# Fitting a nanobody to a bacterial Ig-like domain

How can flexible loops grip a surface that mixes charges, small hydrophobic side chains and accessible backbone? The target, a bacterial Ig-like domain-containing protein from Bacillota, presents all of these along its strands and neighbouring loops. A nanobody must cover the nonpolar patches while offering partners to the polar groups it takes away from water.

Target sequence: MNDFEGVSMSVVEESISKTGVTVVIENDSEKEMEYGESYALEKKINGRWYKVPIILKGNHGFEAIAYTVPPSSAVEWKTSWNGLYGTLKNGEYRIVKDVMDFREAGDYDKYNLAAEFEINE

Starting nanobody: QVQLQESGGGLVQAGDSLRLSCAASGRTFSIKPMGWFRQAPGKEREFVAGILLRIGFTHYADFVKGRFTISRDNVKNTVYLQMNSLKPEDTAVYYCAAHLGLTLSRNPEYWDYWGQGTQVTVSS

Backbone model:
Amino acid sequence: MNDFEGVSMSVVEESISKTGVTVVIENDSEKEMEYGESYALEKKINGRWYKVPIILKGNHGFEAIAYTVPPSSAVEWKTSWNGLYGTLKNGEYRIVKDVMDFREAGDYDKYNLAAEFEINE
Amino acid sequence: QVQLQESGGGLVQAGDSLRLSCAASGRTFSIKPMGWFRQAPGKEREFVAGILLRIGFTHYADFVKGRFTISRDNVKNTVYLQMNSLKPEDTAVYYCAAHLGLTLSRNPEYWDYWGQGTQVTVSS
Repeated sequence: MNDFEGVSMSVVEESISKTGVTVVIENDSEKEMEYGESYALEKKINGRWYKVPIILKGNHGFEAIAYTVPPSSAVEWKTSWNGLYGTLKNGEYRIVKDVMDFREAGDYDKYNLAAEFEINE
Repeated sequence: QVQLQESGGGLVQAGDSLRLSCAASGRTFSIKPMGWFRQAPGKEREFVAGILLRIGFTHYADFVKGRFTISRDNVKNTVYLQMNSLKPEDTAVYYCAAHLGLTLSRNPEYWDYWGQGTQVTVSS
């Protein structure tokens, strides 16, 4: 978790809501980084992280689209999870996002970024 | 199309402050980051500061070291560069830049639109 050296993700504090957040991904590495639309939410319960249950039935998936964050760059990424996870309750959460050092099909390294936030509305 | 117009350049003494403005016009709803670059004679254009307009996230070159502050006024489609504690090495033409993608990059090749530049001269 947070295992891509020089790459970090943080939550934009004023964007926090029960239905979504905006994050900023900063790439201070020398590698080109790729990410897509996929993410997961986890909730902290008694000091441990648990996956937030998906409430959506039927057609669930993320668009198969990739974005590039060059070295020495930052990007904002916004998500609204109300259709996937519903309206979250107050608590401590983290958003988890896959990122890749993609070189070609079958030749990439996969990493995970996480950013913690609190809902206390 | 997007047009950028810088203003606020001039001649100042070392230690002085100066505020640059960049007004955007045209199809401004598509702009995501705006920023400032500078170019001294005989040198390459280099990143100074950038901002993601929607969320206010800022990014600075290392040489800024807290002396410069980028800010925005989304109602006026304008960004500002407040430059404090100016040094002779800050002497350059300062360019405003804008980009339609979500990436705020220090690399000038990632920026789509550029202003004409405003001269800042800092005497010792």

Every structure and outcome here comes from computation, not measurement. Numbering runs sequentially along each chain, without an antibody scheme.

The nanobody starts out using two loops, CDR2 and CDR3. In CDR2, Arg54 hydrogen-bonds to target Thr22 and forms a salt bridge with target Glu76, while Ile55 and Phe57 provide packing. CDR3 follows the target from Pro70 to Glu76. Each step makes swaps in the parent, meaning the best nanobody so far.

## Step 1: His59→Tyr + Leu104→Arg + Ser105→His

These swaps likely make a far poorer binder than the parent, which stays. In the parent, His59 grazes target Glu26 and Asp28, Leu104 makes a backbone hydrogen bond with target Ala74, and Ser105 hydrogen-bonds to target Ser73. Larger side chains may crowd this close approach, but the variant has no reliable pose to inspect.

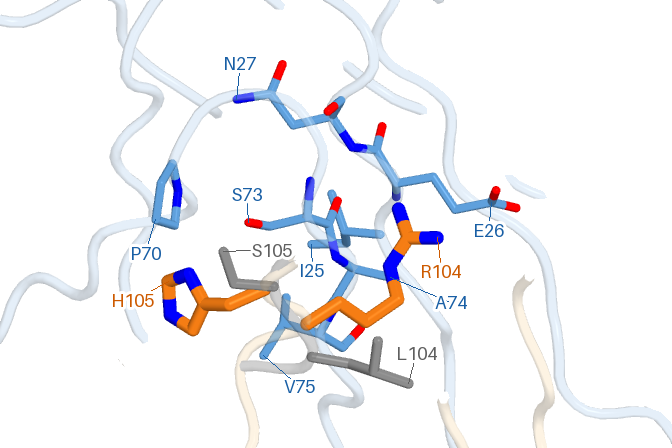
Leu104→Arg and Ser105→His are laid onto the parent's pose near target Ser73 and Ala74, with old side chains gray, new ones orange and target residues blue. Each close-up shows one of several predicted models, with close polar atoms joined by dashes; the text follows the consensus of the predictions, so the two can differ.

## Step 2: Thr103→Ser + Tyr110→Asp

The predicted effect of this pair on binding is a large reduction, so it is dropped. Both original CDR3 residues rest against target Pro70, and the variant cannot be placed with confidence. Removing a methyl group and an aromatic ring plausibly leaves the proline with too little nonpolar cover.

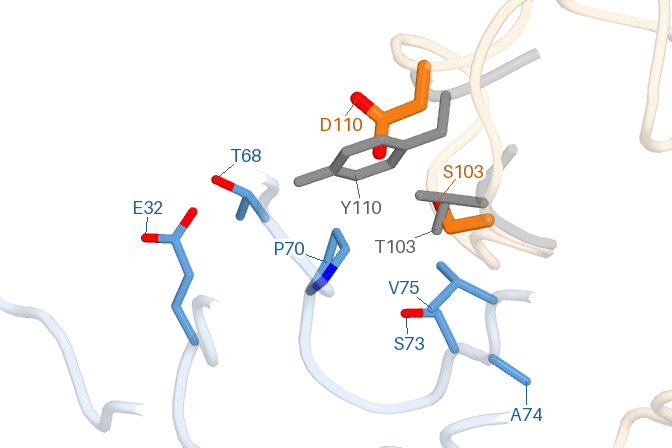
Thr103→Ser and Tyr110→Asp appear with target Glu32, Pro70 and Val75.

## Step 3: Ile55→Leu + Arg106→Ile

The modelled affinity of this variant comes out far behind, and the parent stays. Its Ile55 nestles against target Val12 and Glu76, while its Arg106 meets target Ser72 through packing and a backbone hydrogen bond. The variant's pose is uncertain. Leucine's different branching or the loss of a long, charged arginine could each matter.

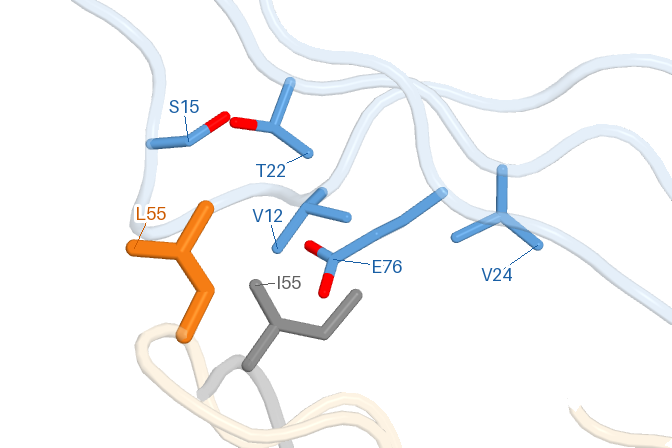
Ile55→Leu appears with target Val12, Thr22 and Glu76.

## Step 4: Ser105→Thr + Arg106→Leu

What these swaps produce is weaker predicted binding, and neither is kept. The original residues hydrogen-bond to target Ser73 and Ser72, respectively. Threonine retains a hydroxyl but adds a branch, and leucine removes a charge. Either might suit this polar loop less well, though no dependable pose shows how.

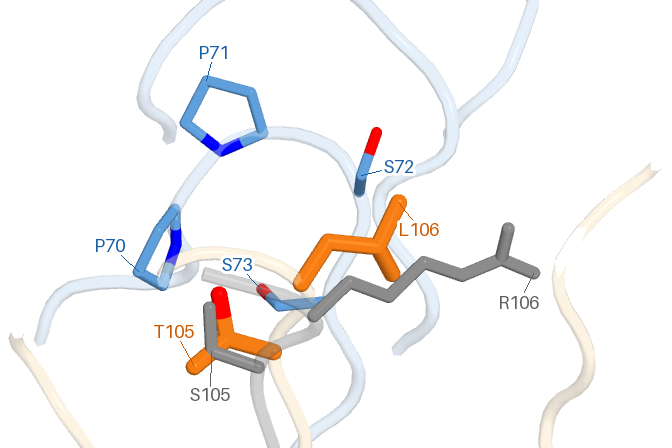
Ser105→Thr and Arg106→Leu appear beside target Pro70 through Ser73.

## Step 5: Phe29→Ser + Tyr110→Glu

This pair is predicted to be affinity-reducing and is discarded. The parent's Phe29, in CDR1, has no steady target contact but may support its own loop. Glutamate puts a charge where the parent's Tyr110 ring covers target Pro70. With the new pose unresolved, either loss could be responsible.

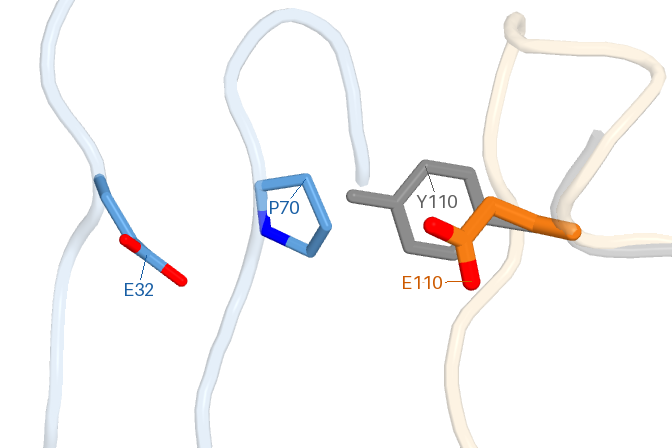
Tyr110→Glu appears with target Glu32 and Pro70.

## Step 6: Leu104→Ile + Arg106→Leu + Tyr110→Phe

With these swaps in place, the target is expected to be engaged far worse than by the parent, which stays. The original residues contact target Ala74, Ser72 and Pro70, respectively, and their replacements cannot be reliably located. Backbone bonds depend on loop shape, so even an isomer of leucine might disturb them, though the lost charge and hydroxyl are also suspects.

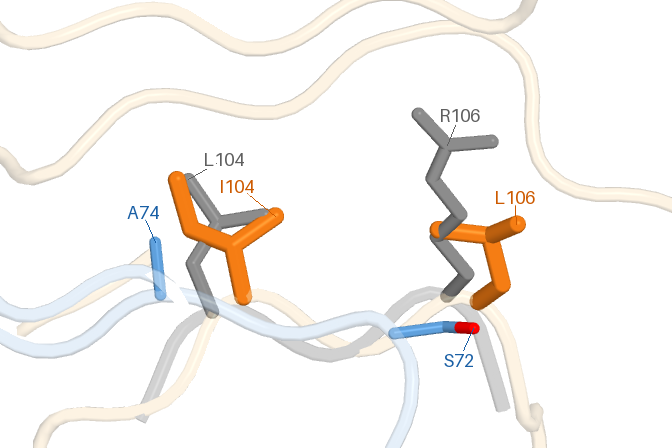
Leu104→Ile and Arg106→Leu appear with target Ser72 and Ala74.

## Step 7: Pro33→Ala + Leu100→Asp

These swaps likely make a better binder, which becomes the parent. Neither position, in CDR1 and CDR3 respectively, steadily touches the target before or after. Elsewhere, binder Leu102 gains a backbone hydrogen bond with target Glu76, while binder Ser105 and Arg106 lose their hydrogen bonds to target Ser73 and Ser72. This trade suggests that CDR3 settles differently when residues outside the interface change.

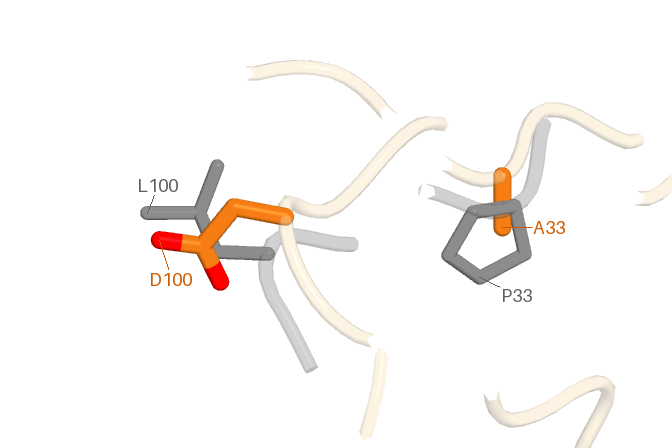
Pro33→Ala and Leu100→Asp are shown with no target residue close enough to draw.

## Step 8: Arg54→His + Phe57→Arg + Leu102→Met

The computed effect of this trio on binding is a large reduction, so it is dropped. Histidine is shorter than arginine and mostly neutral, probably forfeiting the salt bridge to target Glu76, which the parent's Leu102 also contacts. A charge meanwhile replaces the ring lying across target Val24, Glu26 and Ala74. No trustworthy pose separates these possible costs.

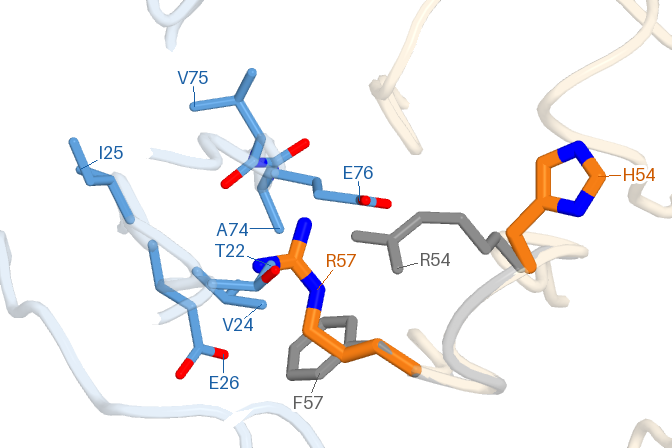
Phe57→Arg and Arg54→His are laid onto the parent's pose near target Thr22, Val24 and Glu76.

## Step 9: Leu52→Phe + Thr103→Ala + Leu104→Glu

The predicted affinity of this variant comes out behind, and the parent stays. In CDR2, Phe52 extends leucine's contact with target Glu76 to Ala74 and Val75. Binder Ala103 still touches target Pro70, and binder Glu104 keeps the backbone bond to target Ala74.

Other contacts appear, including a salt bridge from binder Arg106 to target Asp28. However, binder Phe57 leaves target Ala74, and binder Leu102 loses both its packing and its backbone bond with target Glu76. The bigger ring may displace neighbours that contribute more than it does.

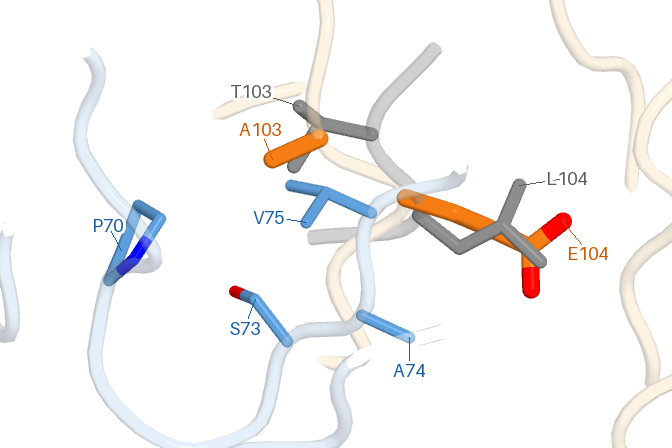
Thr103→Ala and Leu104→Glu appear with target Pro70, Ala74 and Val75.

## Step 10: Ile55→Val + Gly56→Pro + Thr103→Ser

What this trio produces is much weaker predicted binding, and it is not kept. Valine and serine trim side chains that touch target Val12 and Pro70, respectively. The parent's Gly56 has no steady contact, but proline would restrict the CDR2 backbone there. Both explanations remain tentative without a settled pose.

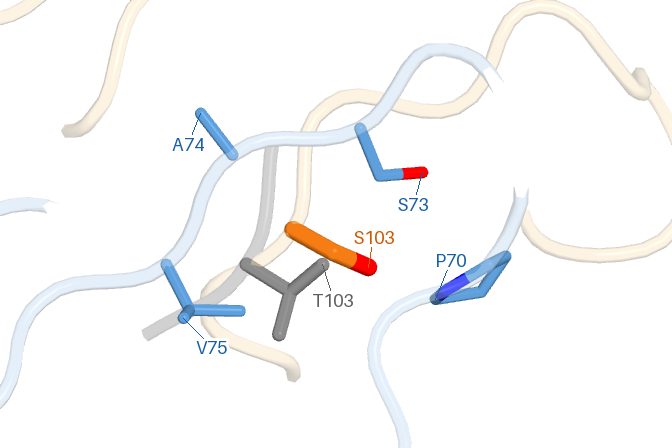
Thr103→Ser appears with target Pro70 and Val75.

## Step 11: Gly101→Lys + Glu109→Gly

This pair is predicted to be strongly affinity-reducing and is discarded. Neither CDR3 residue steadily touches the target in the parent, and the variant's placement is uncertain, so contacts do not explain the result.

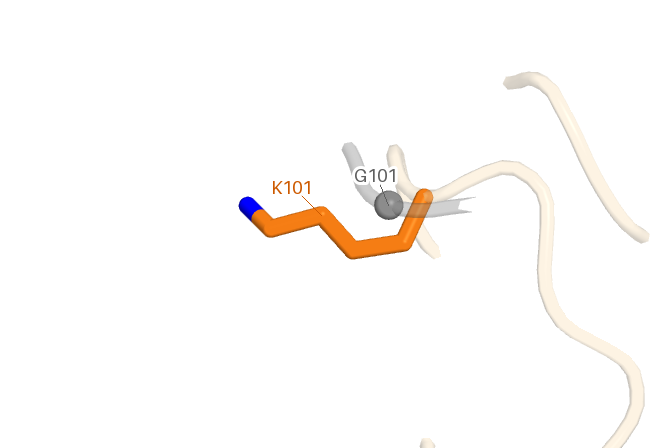
Gly101→Lys is shown with no target residue close enough to draw.

## Step 12: Arg54→His + Leu102→Tyr

With these swaps in place, modelled engagement of the target is far worse, and the parent stays. Both original residues contact target Glu76, and no reliable pose emerges without them. As in step 8, histidine may fail to replace arginine's reach and charge, but this step cannot separate that from tyrosine's bulk.

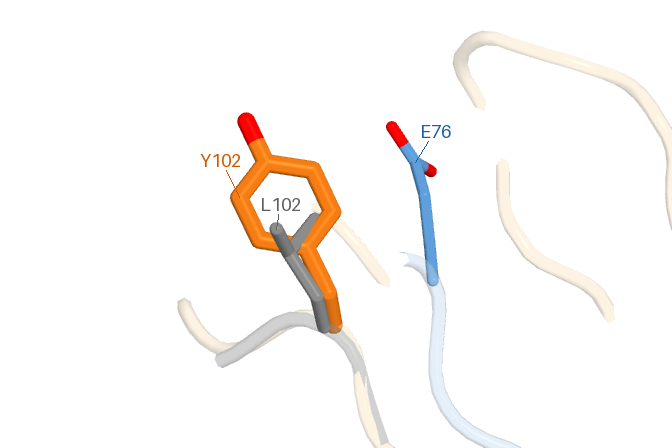
Leu102→Tyr appears with target Glu76.

## Step 13: Ser105→Gln + Arg106→Ser

These swaps likely make a far poorer binder and are dropped. In this parent, Ser105 only brushes target Pro70 and Ser73, while Arg106 leans on target Ser72. Glutamine may be too long for its space, or serine too short to maintain the packing. The new contacts are unresolved.

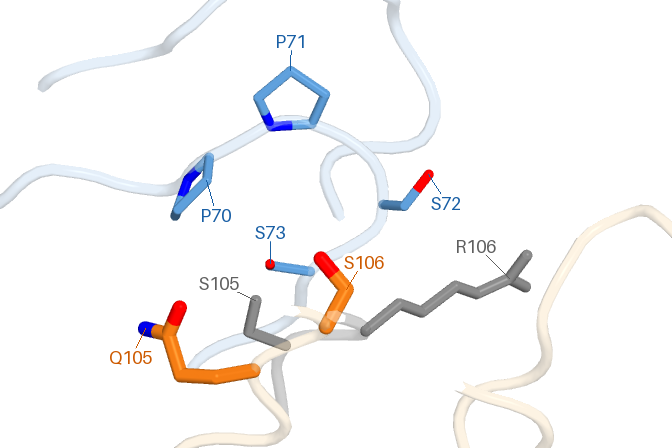
Ser105→Gln and Arg106→Ser appear beside target Pro70 through Ser73.

## Step 14: Ala33→Ser + Leu102→Tyr

The predicted effect of this pair on binding is an improvement, giving a new parent. Binder position 33 still has no steady contact, and Tyr102 preserves leucine's packing and backbone bond with target Glu76. Binder Ser105 and Arg106 regain their hydrogen bonds to target Ser73 and Ser72, and Arg106 adds a salt bridge to target Asp28.

A better-seated CDR3 may explain the gain, though neither swap earns individual credit. Tyrosine's acceptance here also points toward Arg54→His as the likelier problem in step 12.

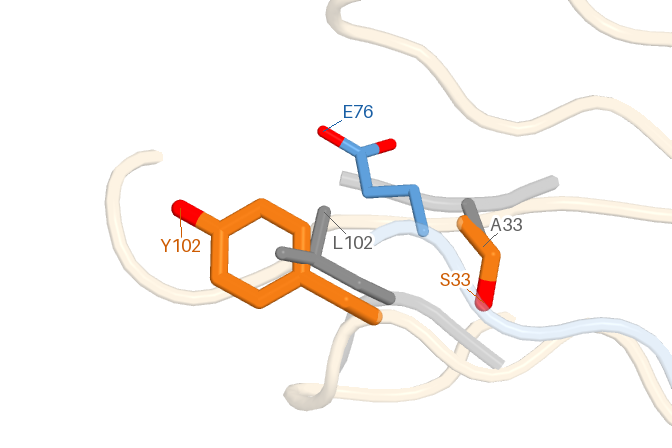
Leu102→Tyr and Ala33→Ser appear with target Glu76.

## Step 15: Ile55→Val + Thr103→Ser + Tyr110→Asp

The computed affinity of this variant comes out far behind, and the parent stays. Each swap removes nonpolar surface: Ile55 meets target Val12 and Glu76, Thr103 now meets target Pro70 and Val75, and Tyr110 shares that proline. Thinner packing is a reasonable inference, although the variant has no convincing pose.

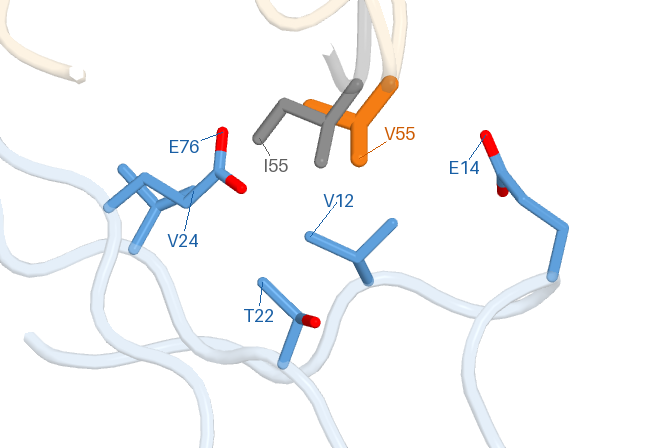
Ile55→Val appears with target Val12, Val24 and Glu76.

## Step 16: His99→Asp + Gly101→Lys + Tyr102→Leu

What these CDR3 swaps produce is tighter predicted binding, and all are carried forward. Binder positions 99 and 101 lack steady target contacts before and after, and the restored leucine holds target Glu76 as tyrosine does. Contacts therefore leave the gain unexplained, though the new charges might stabilize the loop. Lys101 also appears in step 11, so one losing combination need not rule out a swap.

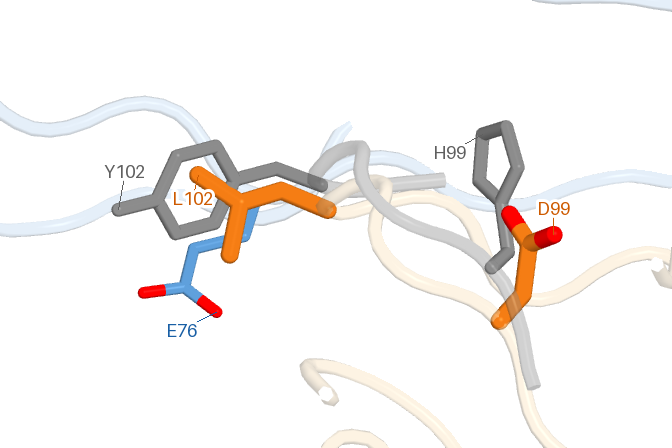
Tyr102→Leu and His99→Asp appear with target Glu76.

## Step 17: Leu52→Ile + His59→Tyr + Leu104→Val

This trio is predicted to be affinity-reducing and is discarded. Binder position 52 still only grazes the target, and Val104 keeps the backbone bond to target Ala74. Where histidine just brushes target Glu26, Tyr59 packs against target Glu26, Ser72 and Ser73, and hydrogen-bonds to target Asp28 and both serine backbones. These richer contacts do not explain the loss. Burying polar groups or branching next to the backbone may carry a hidden cost.

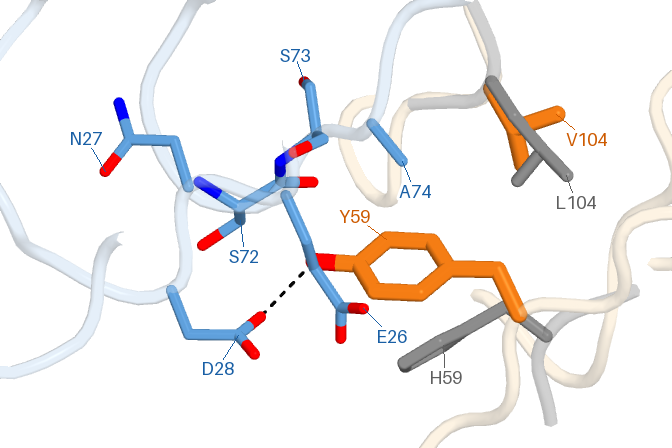
His59→Tyr and Leu104→Val appear with target Glu26, Asp28, Ser72 and Ala74.

## The resulting nanobody

The best design comes from step 16. It differs from the start by Pro33→Ser + His99→Asp + Leu100→Asp + Gly101→Lys, has a confidently modelled interface, and is predicted to bind far better.

Final sequence: QVQLQESGGGLVQAGDSLRLSCAASGRTFSIKSMGWFRQAPGKEREFVAGILLRIGFTHYADFVKGRFTISRDNVKNTVYLQMNSLKPEDTAVYYCAADDKLTLSRNPEYWDYWGQGTQVTVSS

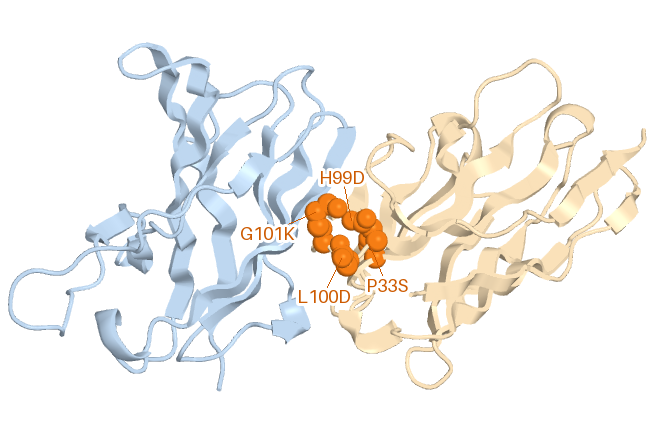
The whole final complex shows the target in pale blue and the binder in pale orange, with side chains that differ from the start as orange spheres.

## What this target wants from a binder

In the binder's CDR2, the predictions favor a long, positive Arg54 for target Thr22 and Glu76, a branched hydrophobic Ile55 against target Val12, and an aromatic Phe57 over target Val24 and Ala74.

In CDR3, they favor backbone pairing from positions 102, 104 and 106 to target Glu76, Ala74 and Ser72. Binder position 102 accepts leucine or tyrosine, while 104 remains leucine. Thr103 and Tyr110 cover target Pro70, a small Ser105 bonds to target Ser73, and Arg106 reaches target Asp28.

Because the swaps come in groups, these preferences are inferences. The predictions argue against trimming the packing residues, replacing either arginine, or enlarging side chains merely to add contacts. They favor preserving the contact residues and placing polar or charged side chains at binder positions 33 and 99 to 101, where they may help CDR3 lie along the target.